Client: I have an 85-residue minibinder designed against a cupin domain-containing protein. How does it sit on the target?

The starting design is: GNVGPNSPVAKRYQRLAIEAYRRGDLDRAREVFREAARDPNLMFSVIDALEEVFAREGERRPDLARKVRNLAYRRMASNGYDPPQ

The target sequence is: MPIIRLYTGDDGQSHIEELDLESHPELAALQSTTGIVFRRVEPGYFSDWHCAPRRQFVITLEGEVEIGLGDGTVHRFGPGHATLAEDLTGQGHTTRAVGDRPRLTATVPLDG

Folding the sequences together gives this model.
Amino acid sequence: MPIIRLYTGDDGQSHIEELDLESHPELAALQSTTGIVFRRVEPGYFSDWHCAPRRQFVITLEGEVEIGLGDGTVHRFGPGHATLAEDLTGQGHTTRAVGDRPRLTATVPLDG
Amino acid sequence: GNVGPNSPVAKRYQRLAIEAYRRGDLDRAREVFREAARDPNLMFSVIDALEEVFAREGERRPDLARKVRNLAYRRMASNGYDPPQ
């Protein structure tokens, strides 16, 4: 699924919801952002348990990522994928750059 | 400026952050991060030092390590840096 939402559930754990444009028409409307930043990390890069620091889209342009959740599942995404990161509280998630290519991302923080 | 990770300033902030973490003093950690984040090189050196401590000690207090990491990442974001995803 090309767009997902990563959010904190009532159980304090991060969950993934798939977003499609027909059931989420707000995605097709302009959203105010504060900017865009690009980042490259090498395969094997790992960020242990943390929450999203702000509401933001993270778009993978190259490489692959694994997102680890508190239920023990791991979710793998590649180029053309976008995550709306909104898990601002709770256990958070883990992030690992995987595969054999560097992960290149565009991060777009939402304004408000 | 160009604050290296072995400079006296960097060493001081690294120690302050580690002490705050070990005491579980989240308010103190927040203060240290606010000061350190005025210089991105200093802030990165503090985070690197904390992650080494988390790798050695974090499994004993995983909630605390996570909370301190979250505070650091939020401060980076507030100052316009891109924290780890």

Consultant: It uses helix 4 and the loop that follows. On the helix, R66, R69, N70, Y73, R74 and A77 meet the target's S47 to R54 stretch and its loop around G90. The binder's tail, D82 to Q85, reaches target strand residues including V37, R39, Y45 and V58. All structures and binding outcomes here are computational estimates, and none has been measured.

Client: I'll call the best design so far the template. The first trial is A77Q. What happens?

Consultant: A77 rests against target P53 and R54, and its backbone hydrogen-bonds to R54. The mutation is predicted to be severely damaging. No reliable pose emerges, which suggests that glutamine is too large for this close approach.

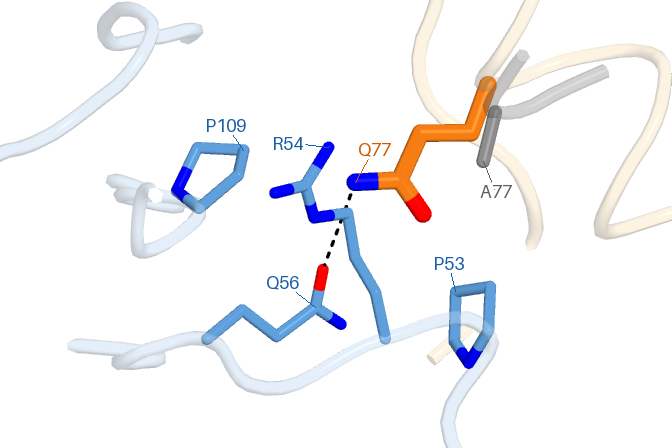
A77Q beside target P53 and R54, with the old side chain gray, the new one orange and target residues blue. In every panel, a dashed line is a polar contact in that particular model; the text follows the consensus of the predictions, so the two can differ.

Client: What about R69K, Y81T and D82H together?

Consultant: R69 lies against target D48 and H50 and hydrogen-bonds to the W49 backbone. Y81 grazes target R54, while D82 forms a salt bridge with R54 and touches V37 and R39. The predicted effect is strongly negative. The binder cannot be placed confidently; lost polar contacts may matter, but no single mutation can be blamed.

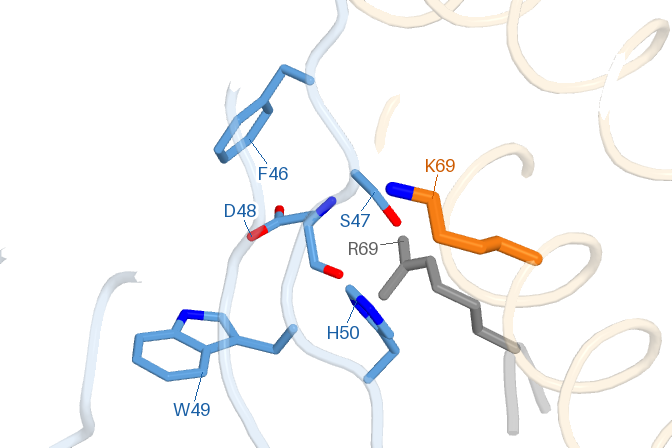
R69K near target D48, W49 and H50.

Client: And Y73S with R74V and P84A?

Consultant: Y73 hydrogen-bonds to target S47 and leans on H50. R74 touches target P53 and hydrogen-bonds to the L88 backbone, and P84 meets target Y45. This variant underperforms badly in silico, with no dependable pose. All three side chains shrink, possibly removing too much contact surface.

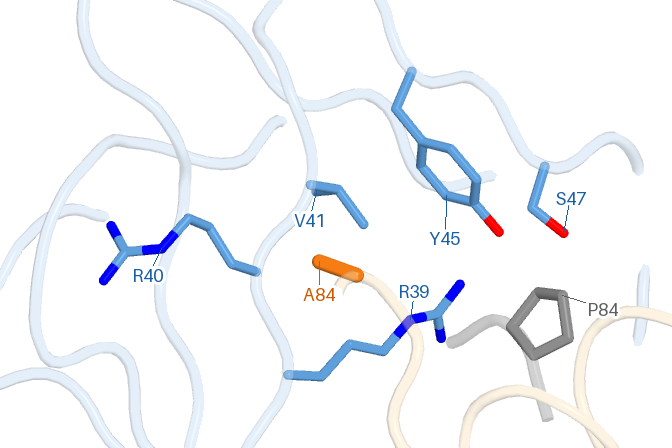
P84A, laid onto the template's pose, near target R39 and Y45.

Client: What does Y73S do alone?

Consultant: Here only the tyrosine contacting target S47 and H50 changes. The predicted effect is again strongly negative, and the pose is uncertain. Serine probably cannot fill the space the ring occupies against H50.

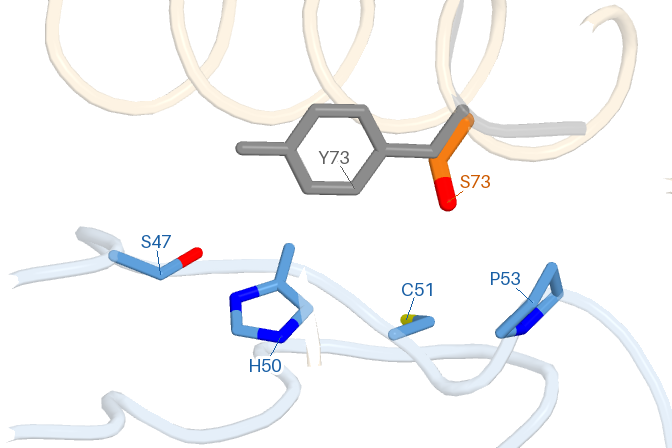
Y73S near target S47 and H50.

Client: How about R74I?

Consultant: This replaces the helix arginine that reaches target P53 and L88, and it is predicted to be tolerated. Isoleucine keeps the P53 contact without the L88 hydrogen bond, so that bond seems dispensable. With no gain, the template stays.

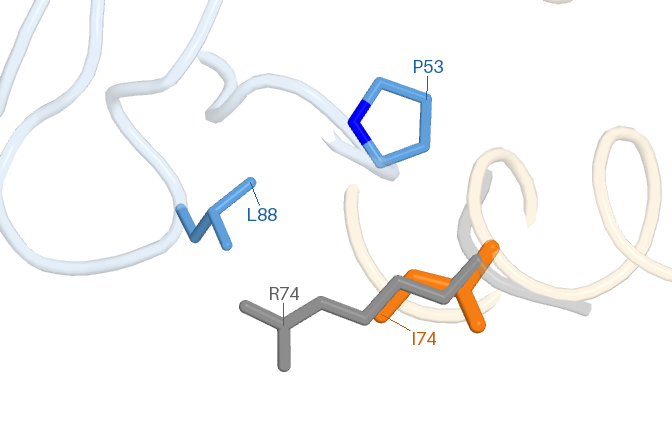
R74I near target P53 and L88.

Client: What happens with N70D?

Consultant: N70, on the same helix, touches target C51 and hydrogen-bonds to its backbone. The mutation is predicted to be damaging, leaving no trustworthy pose. Aspartate is similar in size but charged and unable to donate a side-chain hydrogen bond, either of which could explain the loss.

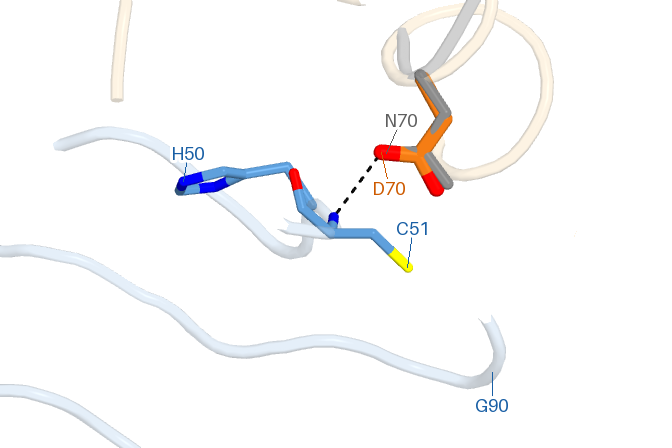
N70D near target H50, C51 and G90.

Client: And Y73F?

Consultant: This removes the hydroxyl from the tyrosine facing target S47 and H50. The predicted effect is neutral, and the template is unchanged. F73 still lies against H50, although the S47 bond goes, as does binder R74's contact with target P53. Set beside serine, this suggests that the ring matters more than the hydroxyl.

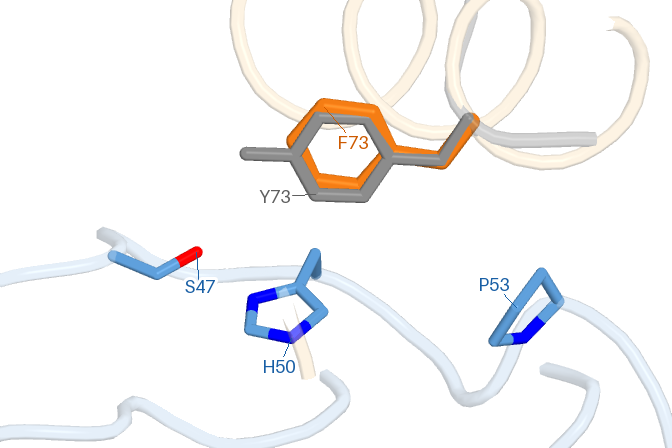
Y73F near target S47, H50 and P53.

Client: What about R56E?

Consultant: Binder R56 sits on helix 3 without lasting target contact. The variant outperforms the template in silico and takes its place. E56 makes no lasting contact either, so the contacts do not explain the gain.

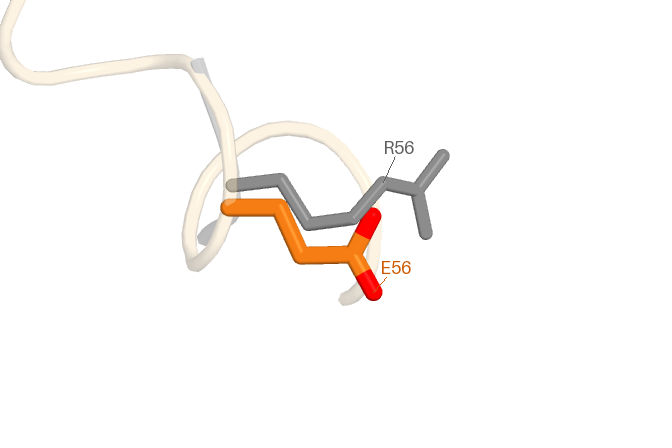
R56E, with no target residue close enough to draw.

Client: On that template, what does Q85V do?

Consultant: The terminal Q85 touches target V58, and its backbone hydrogen-bonds to H50, H93 and T95. Valine is predicted to be tolerated, but is not carried forward. It only brushes target H50, P53, Q56 and T95, so the terminal network may contribute less than its appearance suggests.

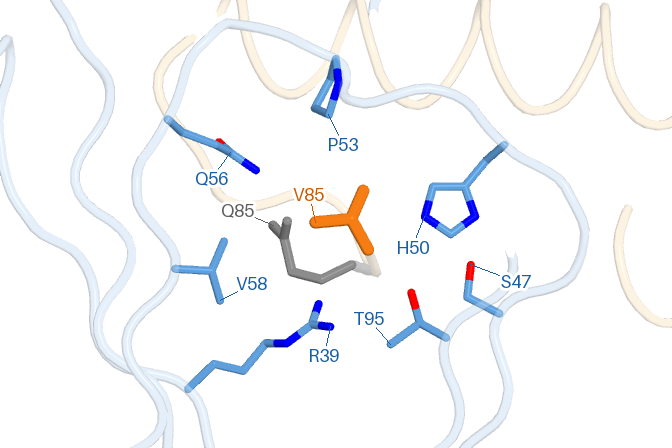
Q85V near target H50, Q56, V58 and T95.

Client: And P84Y?

Consultant: In this template, P84 lies against target R39 and Y45. The variant performs about equally in silico, so proline stays. Y84 contacts target R39 and H50, while binder Q85 loses its hold on target V58 and H93. The gains and losses may cancel.

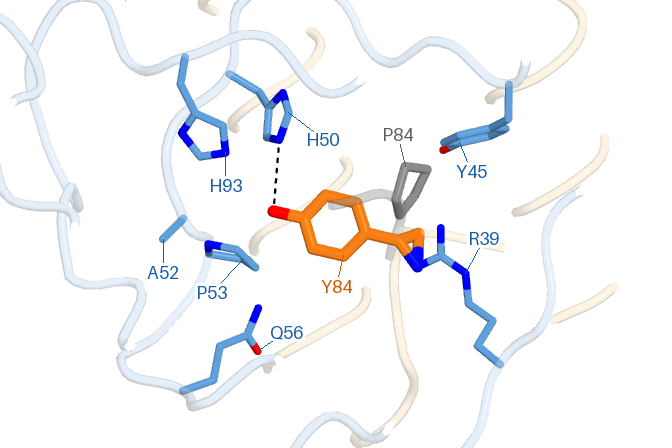
P84Y near target R39, Y45 and H50.

Client: How does R66L fare?

Consultant: R66, on helix 4, rests on target W49 and Q91 and hydrogen-bonds to the G90 backbone. The predicted effect is negative. Leucine touches target W49, H50 and Q91 but lacks the G90 bond, and binder P84 loses target Y45. Nonpolar contact apparently cannot replace arginine's polar reach here.

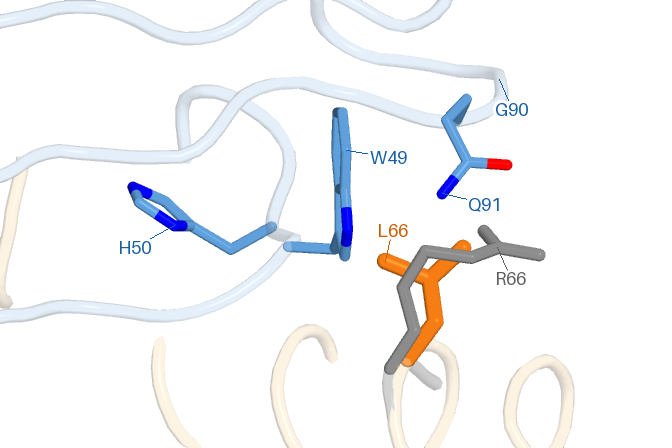
R66L near target W49, G90 and Q91.

Client: What about P83A?

Consultant: P83, in the tail, touches target P53, and its backbone hydrogen-bonds to target R39. The mutation is predicted to be advantageous and joins R56E in the template. A83 only skims those residues, so added contact is not the explanation. Removing proline's constraint may let the tail settle more comfortably.

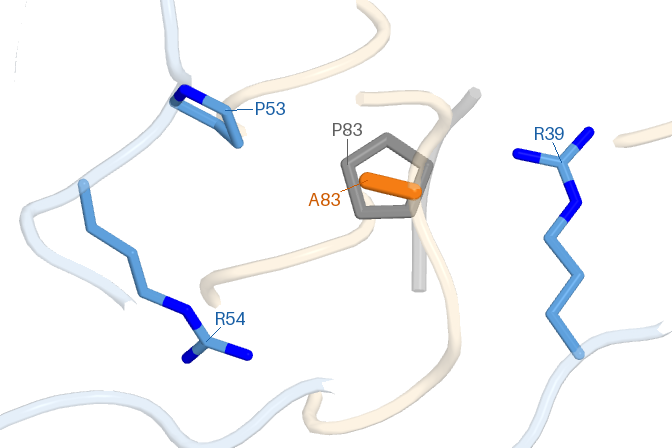
P83A near target R39, P53 and R54.

Client: And I47V?

Consultant: Binder I47, on helix 3, has no persistent contact with the target. The predicted effect is neutral, so the template stands. Valine also stays clear of the target, consistent with a conservative change away from the interface.

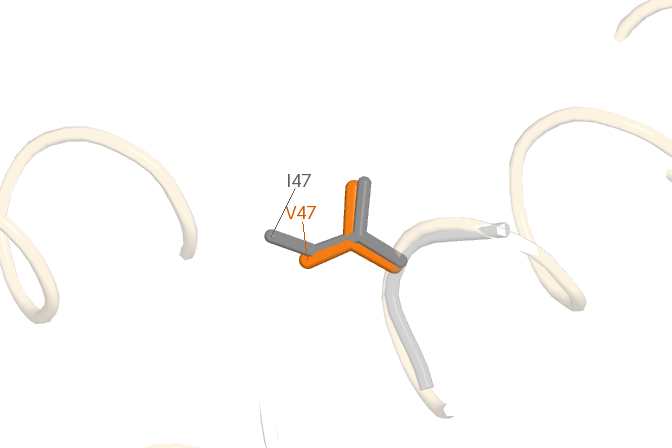
I47V, with no target residue near enough to show.

Client: What does D82I do?

Consultant: D82 now touches target V37 and R39, and its salt bridge is with R39. The variant underperforms in silico. I82 holds no steady contact, and binder P84 loses target R39. The bulky, branched side chain may fit poorly, and the lost charge could contribute.

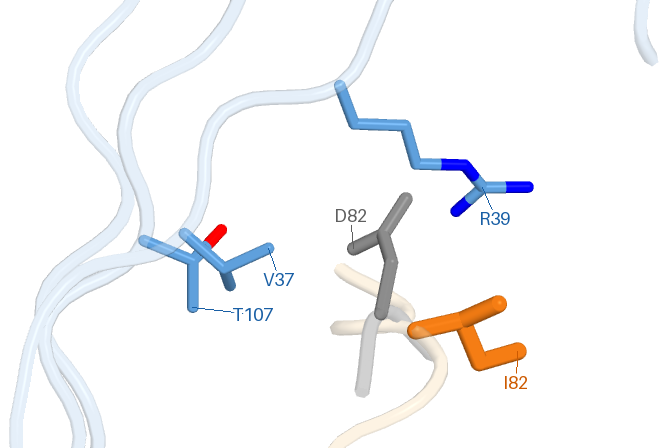
D82I near target V37, R39 and T107.

Client: What about I47V, F54L and D82A together?

Consultant: Binder I47 and F54, on helix 3, lack steady target contacts, while D82 touches target V37 and pairs with R39. The predicted effect is positive, and all three enter the template. V47 and L54 remain off the interface, and A82 keeps contact with V37 and R39 without a salt bridge. Given the isoleucine result, size may matter more than charge there, though this trial cannot credit any one mutation.

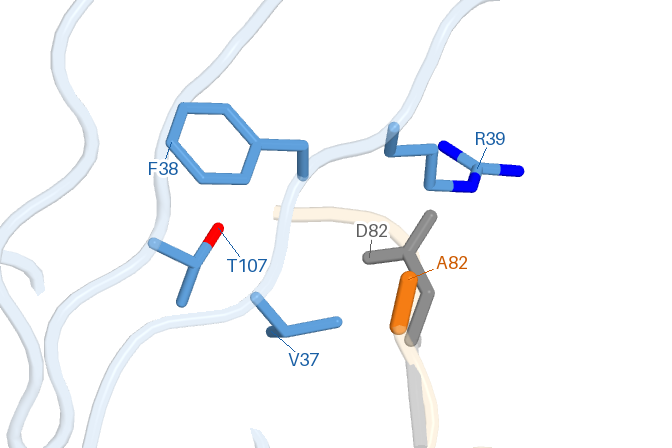
D82A near target V37, F38 and R39.

Client: And R69K, Y73R and Q85A?

Consultant: R69 engages target D48, W49 and H50, and Y73 meets target S47 and H50. Q85 touches target V58 and hydrogen-bonds to H50, H93, T95 and R103. The combination is predicted to be severely damaging and is dropped.

K69 hydrogen-bonds instead to target S47 and the D48 backbone, R73 retains only target H50, and A85 has just a backbone bond to target R103. Binder F44 and E51 gain contacts with target R39 and S47, respectively. This hints at a shifted pose, perhaps from losing the ring at 73, but the mutations' effects cannot be separated.

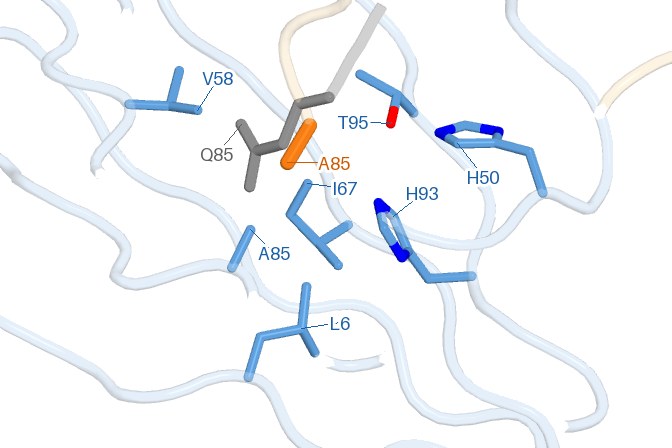
Q85A near target H50, V58, H93 and T95.

Client: Which design ranks highest overall?

Consultant: The one carrying I47V, F54L, R56E, D82A and P83A, which far outperforms the start in silico and has a confidently predicted interface.

Its sequence is: GNVGPNSPVAKRYQRLAIEAYRRGDLDRAREVFREAARDPNLMFSVVDALEEVLAEEGERRPDLARKVRNLAYRRMASNGYAAPQ

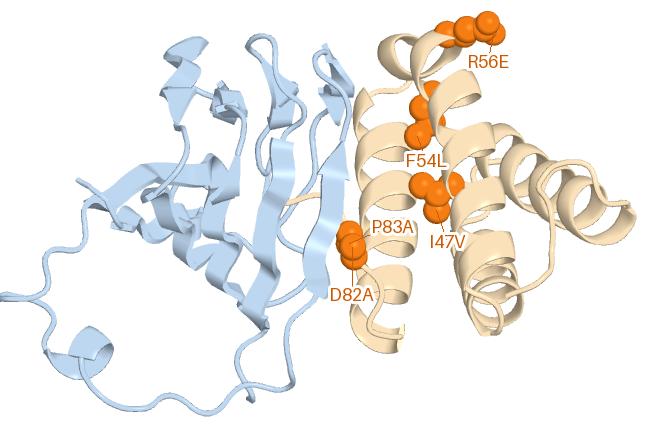
The whole final complex, with the target pale blue, the binder pale orange and side chains that differ from the start as orange spheres.

Client: So what does this target want from a binder?

Consultant: The predictions favor an interface carried by helix 4. That means arginine at 66 against target W49 and Q91, asparagine at 70 for the target's C51 backbone, an aromatic ring at 73 against target H50, and a small residue at 77 beside target P53 and R54. Arginine at 69 seems worth keeping, although it changes only alongside other mutations. Position 74 accepts arginine or isoleucine against target P53.

In the tail, the predictions favor alanine at 83 and accommodate a compact residue at 82 against target V37 and R39, with more freedom at 84 and 85. Away from the interface, they prefer glutamate to arginine at binder position 56. They argue against leucine at 66, aspartate at 70, losing the ring at 73, glutamine's bulk at 77 and isoleucine at 82.